Minibinder variants against pyridoxamine 5'-phosphate oxidase

The target is a bacterial pyridoxamine 5'-phosphate oxidase.

Target sequence: MSSLSMTRSEREAFLAALHVGVISIEEPGRGPLTVPIWYDYVPGGELWVITERSSRKGRLLAVGKRISLAAQSEQVPYQYVSVEGPITSIEPADRERDTRPMAHRYLGREFGDQYVAATAGERDAGESVVVRMRPERWLTVDYKKQFQL

Starting binder, the first template: SKEFYDALKKVFKVFANKDSSPEEVLQALRDFRAALNKVAPQLSKDQLYKLIYQLYVASNDFVVDKVEDDPKFKEELLGEAAKAIQDIQNALQ

Structure prediction before any mutation:
């Protein structure tokens, strides 16, 4: 009988594939802030997002704080990955190193280049930040495995 | 086309600028819908799906940051984003 859990290789590949992530961040006095977000991840590495320091998300994030992110398939058979871990760094986003690759991931090259051009200069220096998290705890399910013999 | 790319860039700009007014965002979405409808048959399916990713994330992000306490404008903004997404879905058929 096959397990419905993903192997390490499978969960890393799933998280690296294109999904709209859902980030969850503890917010004092309220339930966790849980909202959709663009993210990127390379197997074996850290998960990262770009946000703005003054945004509601940005004001809640700090190095050492634990956050969760979930990604899922939107069609049957259902699959999902949830990762939890500490924020390891928050640093100013670089247009070419960070913003453009993220925009290319979610918009493709053409629309992504328009995104970068249109948003350049819209924010004070250092307002956009790259937030990195080390995946430490994983929850996974892959219902495709239900159909394997 | 220049008209579509100008409208697309405006949407990106208004969502990125924390000082955008609700009215500016609504107008940018309306203008984007008009421009999109003129060129949608010429866009690839991949391009159309990627626009949905942006509209979904950016519109909800703006609501969370800017208009959580303004239920009328929240409804108007999410409604206009939903119409843009519907226009894209119609173009995918």
């Amino acid at each position: 009988m096959s397990s419905l859990s993903m192997t390490r290789s499978e969960r890393e590949a799933f998280l690296a594939a294109l999904h709209v992530g859902v980030i969850s961040i503890e917010e004092p006095g309220r339930g966790p802030l849980t909202v959709p977000i663009w993210y990127d991840y390379v197997p074996g590495g850290e998960l990262w997002v770009i946000t703005e320091r003054s945004s509601r998300k940005g004001r809640l994030l700090a190095v050492g704080k634990r956050i969760s992110l979930a990604a899922q398939s939107e069609q049957v058979p259902y699959q999902y990955v949830s990762v939890e871990g500490p924020i390891t760094s928050i640093e100013p986003a670089d247009r070419e190193r960070d913003t453009r690759p993220m925009a290319h991931r979610y918009l493709g090259r053409e629309f992504g280049d328009q995104y970068v051009a249109a948003t350049a200069g819209e924010r004070d220096a250092g307002e956009s930040v790259v937030v990195r998290m080390r995946p430490e705890r994983w929850l996974t399910v892959d219902y495709k495995k239900q159909f394997q013999l | 086309s220049k008209e579509f790319y100008d409208a697309l860039k405006k949407v990106f700009k208004v969502f990125a600028n924390k000082d955008s007014s609700p009215e500016e965002v609504l107008q940018a979405l309306r203008d984007f819908r008009a421009a999109l409808n003129k060129v949608a048959p010429q866009l690839s399916k991949d391009q159309l799906y990627k626009l949905i990713y942006q509209l979904y994330v950016a519109s909800n992000d703006f609501v969370v940051d800017k208009v959580e306490d303004d239920p009328k404008f929240k409804e108007e903004l999410l409604g206009e984003a939903a119409k843009a997404i519907q226009d894209i879905q119609n173009a995918l058929q």

All structures and binding outcomes here come from computed models of the complex, not from measurement.

Mutant 1. F12Y adds a hydroxyl to the binder's Phe12, which lies in helix 1 against target Leu107, Gln114, Tyr115 and Ala118. In the modelled complex, this mutation reduces affinity. Tyr12 keeps the same neighbours, but binder Ala16 loses its backbone hydrogen bond to target Arg123, and binder Asn60 replaces Val57 against target Pro36. The hydroxyl may fit poorly enough to shift the binder.

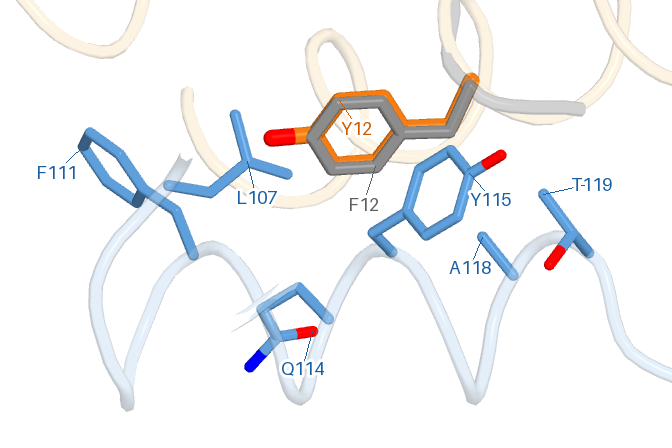
F12Y, with the old side chain gray, the new one orange, and target residues including Leu107, Gln114 and Tyr115 blue. These views use one predicted model apiece and draw its polar contacts as dashes; some don't hold up in repeat predictions, and the text doesn't count them.

Mutant 2. K13L replaces a helix 1 lysine that forms a salt bridge with target Glu122. Predicted binding after K13L is much weaker. The binder can no longer be placed reliably. Leucine cannot pair with a carboxylate, so the missing salt bridge is a plausible cause.

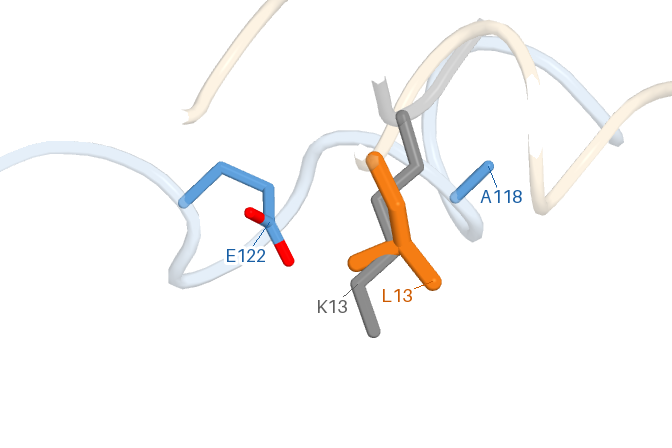
K13L laid onto the template's pose, beside target Ala118 and Glu122.

Mutant 3. K9L/A16D/K50L alters helices 1 and 3. Binder Lys9 touches target Gln114 and Ala118, binder Ala16 meets target Thr119 and Arg123, and binder Lys50 lies along target Tyr106, Leu107 and Gly108. According to the prediction, this mutant binds far worse than the template. No dependable arrangement emerges. Aspartate near target Glu122 could be repelled, but the three effects cannot be separated.

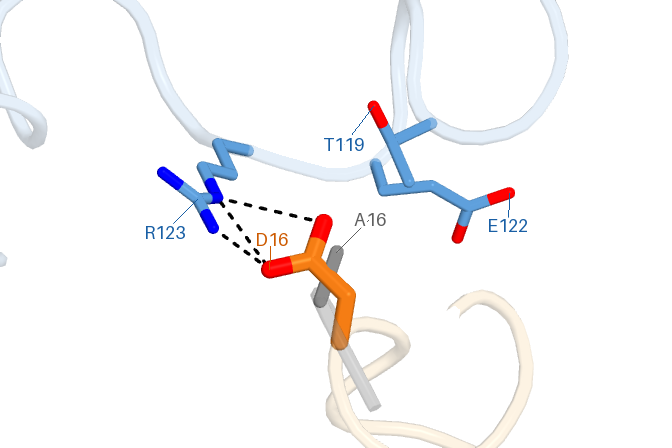
A16D with target Thr119, Glu122 and Arg123.

Mutant 4. E68D shortens a binder loop glutamate that pairs with target Arg30. Under E68D, computed affinity hardly moves, and the template stays. Asp68 has no lasting target contact, and the hydrogen bond from binder Ala16 to target Arg123 also goes. Neither interaction seems essential, so losing that bond probably does not explain mutant 1 by itself.

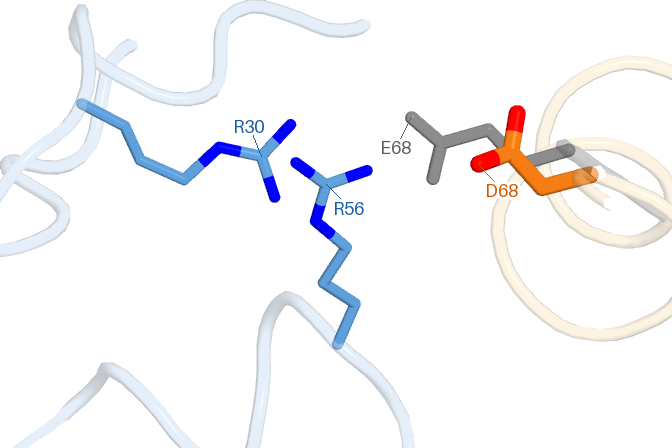
E68D with target Arg30 and Arg56.

Mutant 5. A16Y/Q47F/Y53F changes binder Ala16, beside target Thr119 and Arg123, and two helix 3 residues: Gln47, on target Phe111, and Tyr53, on target Leu18, Val20 and Tyr106. For the modelled complex, the combination is strongly affinity-reducing. Its geometry is too uncertain to assign contacts. Tyrosine may be too bulky for the alanine's place, although that mutation is not isolated.

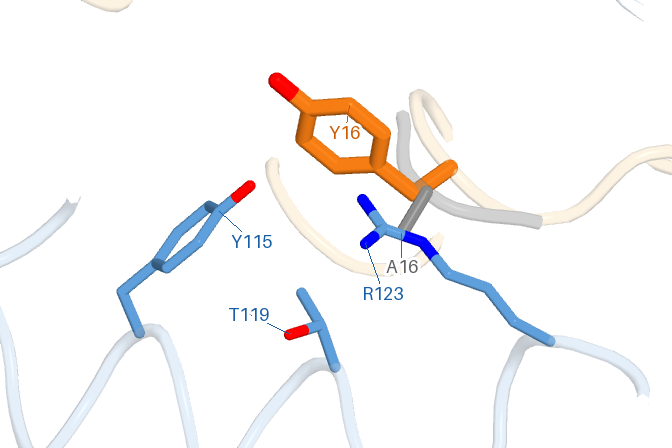
A16Y with target Tyr115, Thr119 and Arg123.

Mutant 6. F4N puts a small amide in place of the helix 1 ring that rests on target Phe111. Binding after F4N is predicted to be far weaker. The model finds no convincing placement for the binder. Nonpolar contact with Phe111 probably matters here, and the ring may also support the binder's own fold.

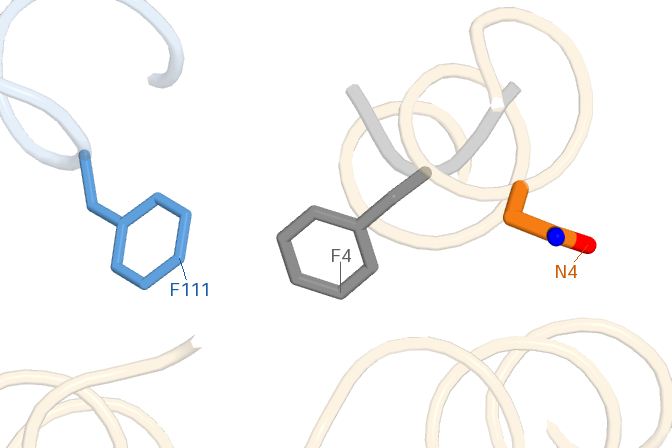
F4N with target Phe111.

Mutant 7. K9I/F12R/Y53F changes binder Lys9 and Phe12, which both touch target Gln114 and Ala118, and binder Tyr53, which touches target Leu18, Val20 and Tyr106. The prediction has this mutant binding much worse than the template. No trustworthy complex results. A charge in the largely nonpolar site of Phe12 is a reasonable suspect, though the other mutations may contribute.

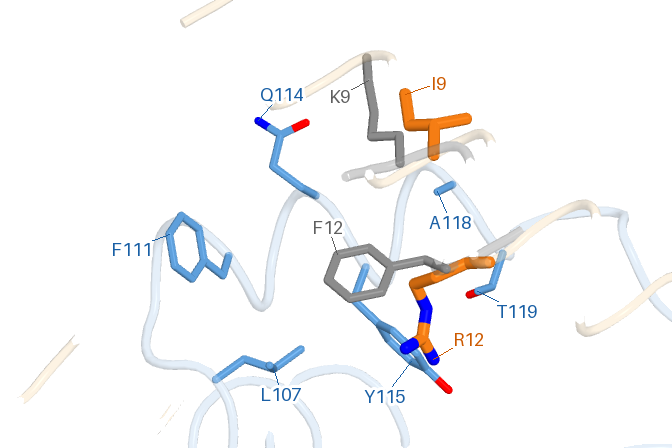
F12R and K9I laid onto the template's pose, near target Leu107, Gln114, Tyr115 and Ala118.

Mutant 8. Y5F removes the hydroxyl from a helix 1 tyrosine lying against target Phe111 and Gln114. Under Y5F, expected affinity stays about level, and the mutation is not kept. Phe5 retains both contacts and also reaches target Glu110, which suggests that the ring alone is enough.

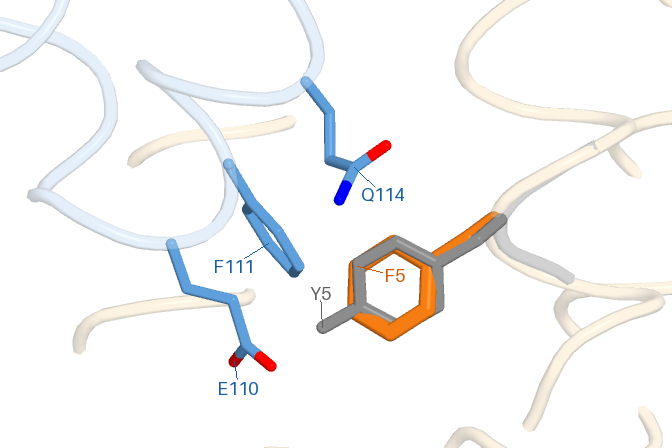
Y5F with target Glu110, Phe111 and Gln114.

Mutant 9. D61E lengthens the helix 3 aspartate that forms a salt bridge with target Lys57. In the computed complex, the change is essentially affinity-neutral. Glu61 keeps the bridge and rests against the lysine, while binder Asn60 gains target Pro36 and binder Val64 gains target Leu33 and Val35. Either acid appears to serve, and the extra contacts bring no evident benefit.

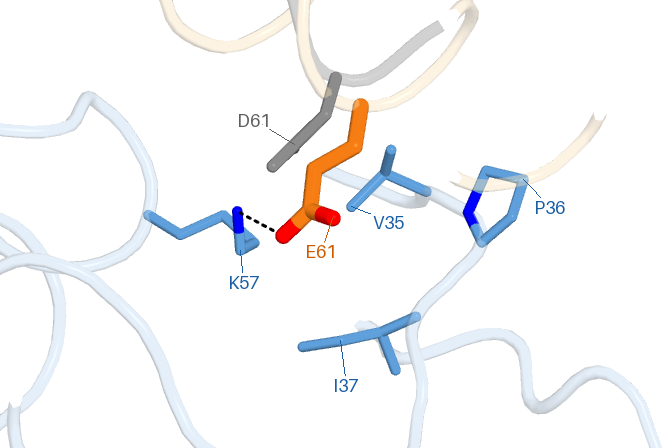
D61E with target Val35, Pro36, Ile37 and Lys57.

Mutant 10. D61W exchanges the same partner of target Lys57 for a large, neutral ring. Modelled binding after D61W is weaker. Trp61 hydrogen-bonds to the backbone of target Pro36 and touches target Ile37 and Lys57, but the salt bridge is gone. Taken with D61E, this suggests that negative charge is worth more here than added surface.

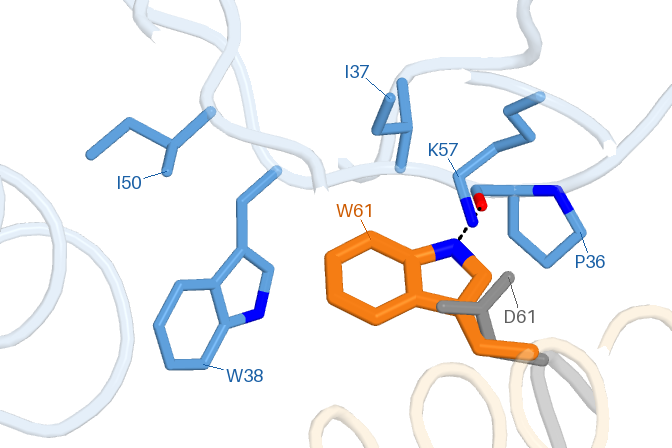
D61W with target Pro36, Ile37 and Lys57.

Mutant 11. Q54Y replaces a helix 3 glutamine whose only partner is target Trp38. According to the prediction, the mutant binds far better than the template, and it becomes the new template. Tyr54 keeps Trp38 and extends to target Leu107 and Tyr115, which binder Phe12 also touches. The ring probably fills a hydrophobic space, linking the patches covered by helices 1 and 3.

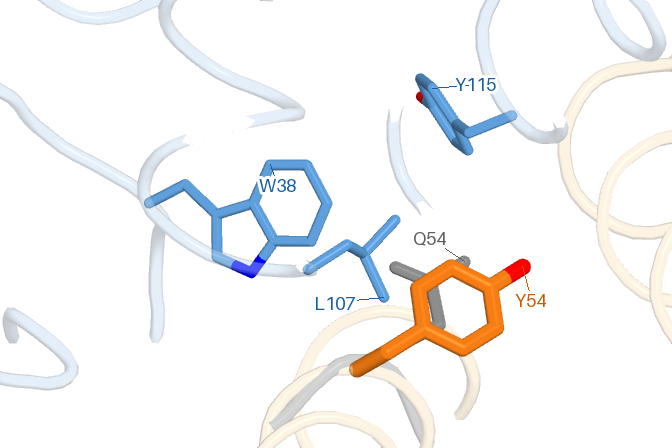
Q54Y with target Trp38, Leu107 and Tyr115.

Mutant 12. Y53F, now alone, takes the hydroxyl off the binder ring that covers target Leu18, Val20 and Tyr106. Predicted affinity barely shifts under this mutation, and Tyr53 stays. Phe53 has the same partners, so the ring seems to do the work. The losses in mutants 5 and 7 therefore more likely stem from their other mutations, although the template has since changed.

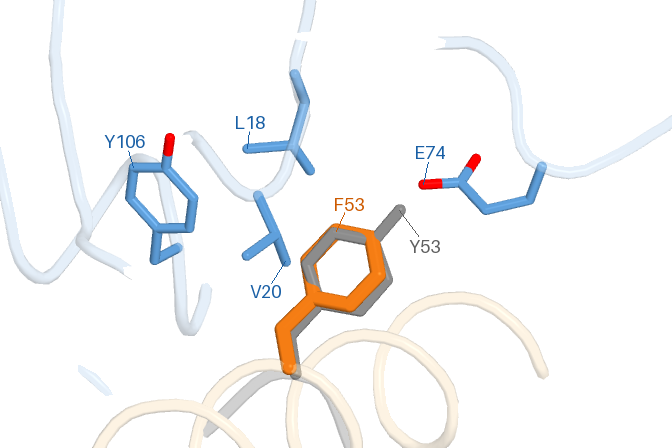
Y53F with target Leu18, Val20 and Tyr106.

Mutant 13. D65R reverses the charge of a helix 3 aspartate that touches target Ser55 and hydrogen-bonds to the backbone of target Arg56. For the binder in the modelled complex, this sharply reduces affinity. Arg65 still meets Ser55 but lacks the hydrogen bond. Its side chain cannot accept one from a backbone amide, and it may also be repelled by target Arg56 and Lys57.

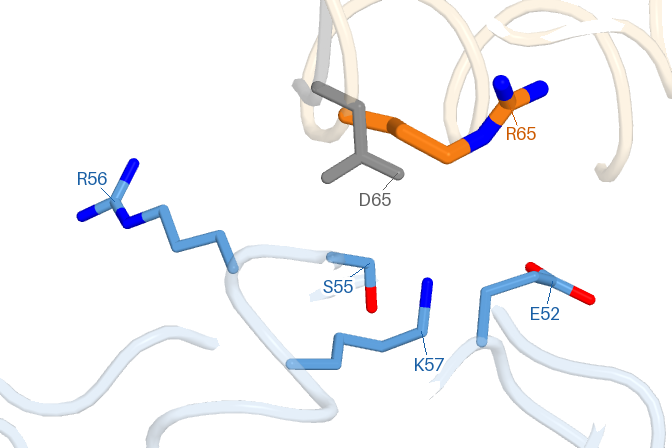
D65R with target Ser55, Arg56 and Lys57.

Mutant 14. K50Q neutralizes the helix 3 lysine running along target Tyr106, Leu107 and Gly108. Computed binding after K50Q is stronger, and the mutation joins Q54Y in the template. Gln50 keeps Tyr106 and Leu107 but leaves Gly108. Binder Tyr53 gains a backbone hydrogen bond with target Trp38, binder Val57 loses target Val20, and binder Asp61 is no longer close to the like charge of target Glu52. The benefit may come from a reseating of helix 3.

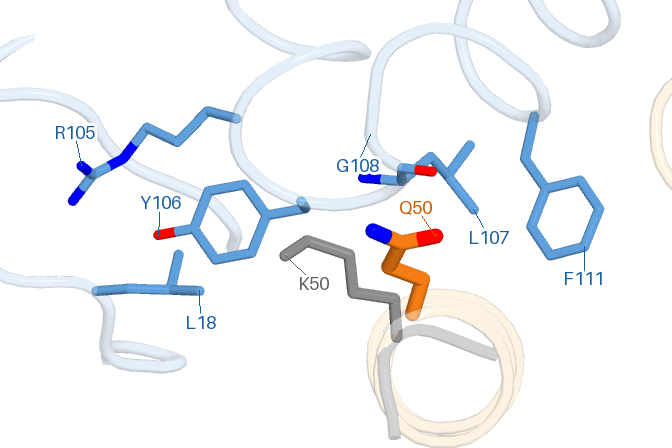
K50Q with target Tyr106, Leu107 and Gly108.

Mutant 15. F4W/L8A/K13R alters helix 1, where Phe4 and Leu8 rest on target Phe111 and binder Lys13 pairs with target Glu122. The mutant is predicted to bind worse than the template. Trp4 stays on Phe111, Ala8 only grazes target Gln114, and Arg13 touches Glu122 without a salt bridge. Binder Tyr5 also loses target Glu110 and Phe111. Thinner packing or the missing bridge could each be responsible.

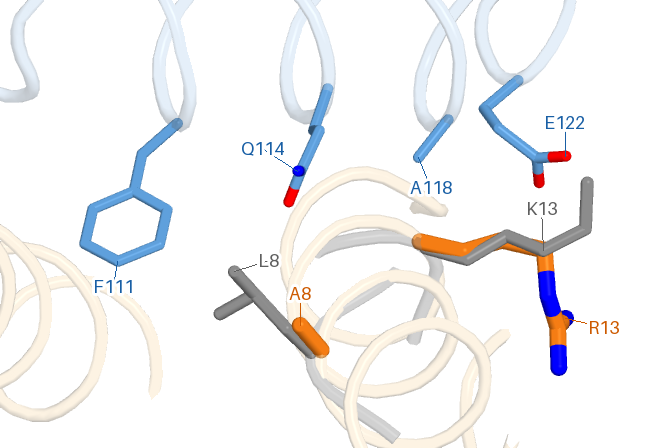
K13R and L8A with target Phe111, Gln114, Ala118 and Glu122.

Mutant 16. K9T/S21T/F73A changes binder Lys9, now resting on target Ala118, along with the binder's loop residue Ser21 and helix 4 residue Phe73, neither in steady contact with the target. Under these mutations, predicted affinity moves upward, and all three enter the template. Thr9 hydrogen-bonds to target Gln114, which also gains a backbone hydrogen bond with binder Tyr5 and contact with binder Leu8. Thr21 and Ala73 remain off the interface. Tyr5 loses target Glu110 and Phe111 as in mutant 15, so those contacts seem dispensable. A closer fit around Gln114 may explain the gain, but K9T is not tested alone.

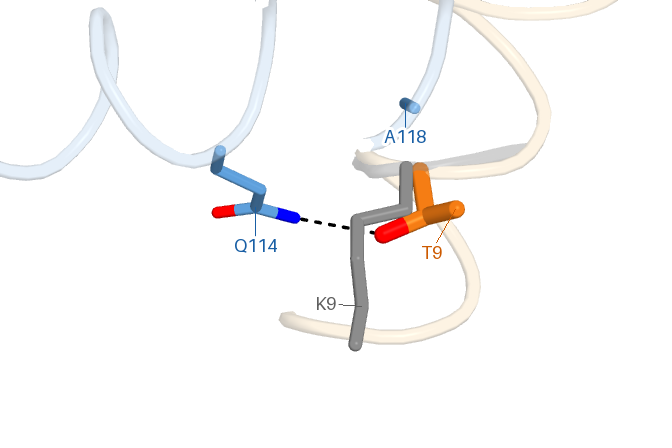
K9T with target Gln114 and Ala118.

Mutant 17. K18P/K83A/N90D changes one binder loop residue and two in helix 4, none with a persistent target contact. In the predicted complex, the set is roughly affinity-neutral and is not kept. Pro18 just brushes target Glu122, while binder Ala83 and Asp90 stay out of contact, which probably explains the lack of effect.

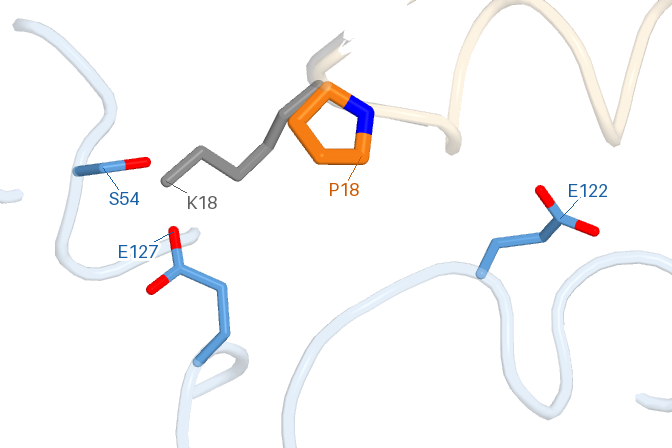
K18P with target Ser54, Glu122 and Glu127.

The best design overall is mutant 16, which carries K9T/S21T/K50Q/Q54Y/F73A. It is predicted to bind far better than the start, and its interface is modelled with confidence.

Final sequence: SKEFYDALTKVFKVFANKDSTPEEVLQALRDFRAALNKVAPQLSKDQLYQLIYYLYVASNDFVVDKVEDDPKAKEELLGEAAKAIQDIQNALQ

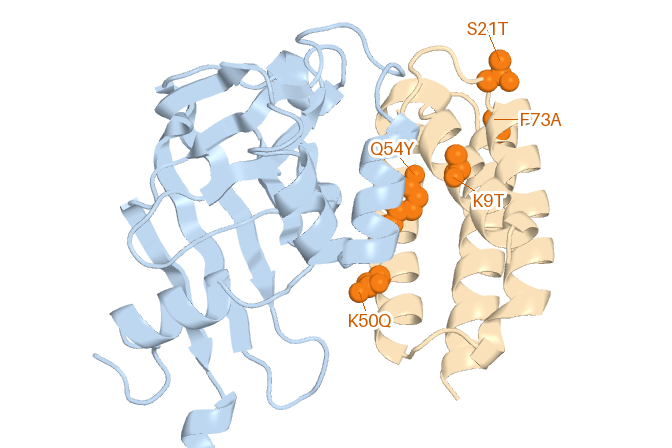
The final complex, with the target pale blue, the binder pale orange, and side chains that differ from the start as orange spheres.

For this target, the predictions favor an aromatic core with polar contacts at its edges. Tyrosine at binder position 54, against target Trp38, Leu107 and Tyr115, gives the largest predicted gain. Around it, they favor phenylalanine at binder positions 4 and 12 and accept either phenylalanine or tyrosine at 5 and 53. Glutamine is preferred to lysine at 50. At the edges, the favored binder residues are Lys13 for target Glu122, either acid at 61 for target Lys57, and Asp65 for the backbone of target Arg56. Binder Leu8, Thr9 and Ala16 also look suitable, though that evidence comes only from combined mutations.

On the binder, the predictions argue against a small polar residue at 4, an added hydroxyl at 12, leucine at 13, a bulky neutral ring at 61 and a positive charge at 65. More tentatively, they disfavor a charge at 12 and large or acidic side chains at 16.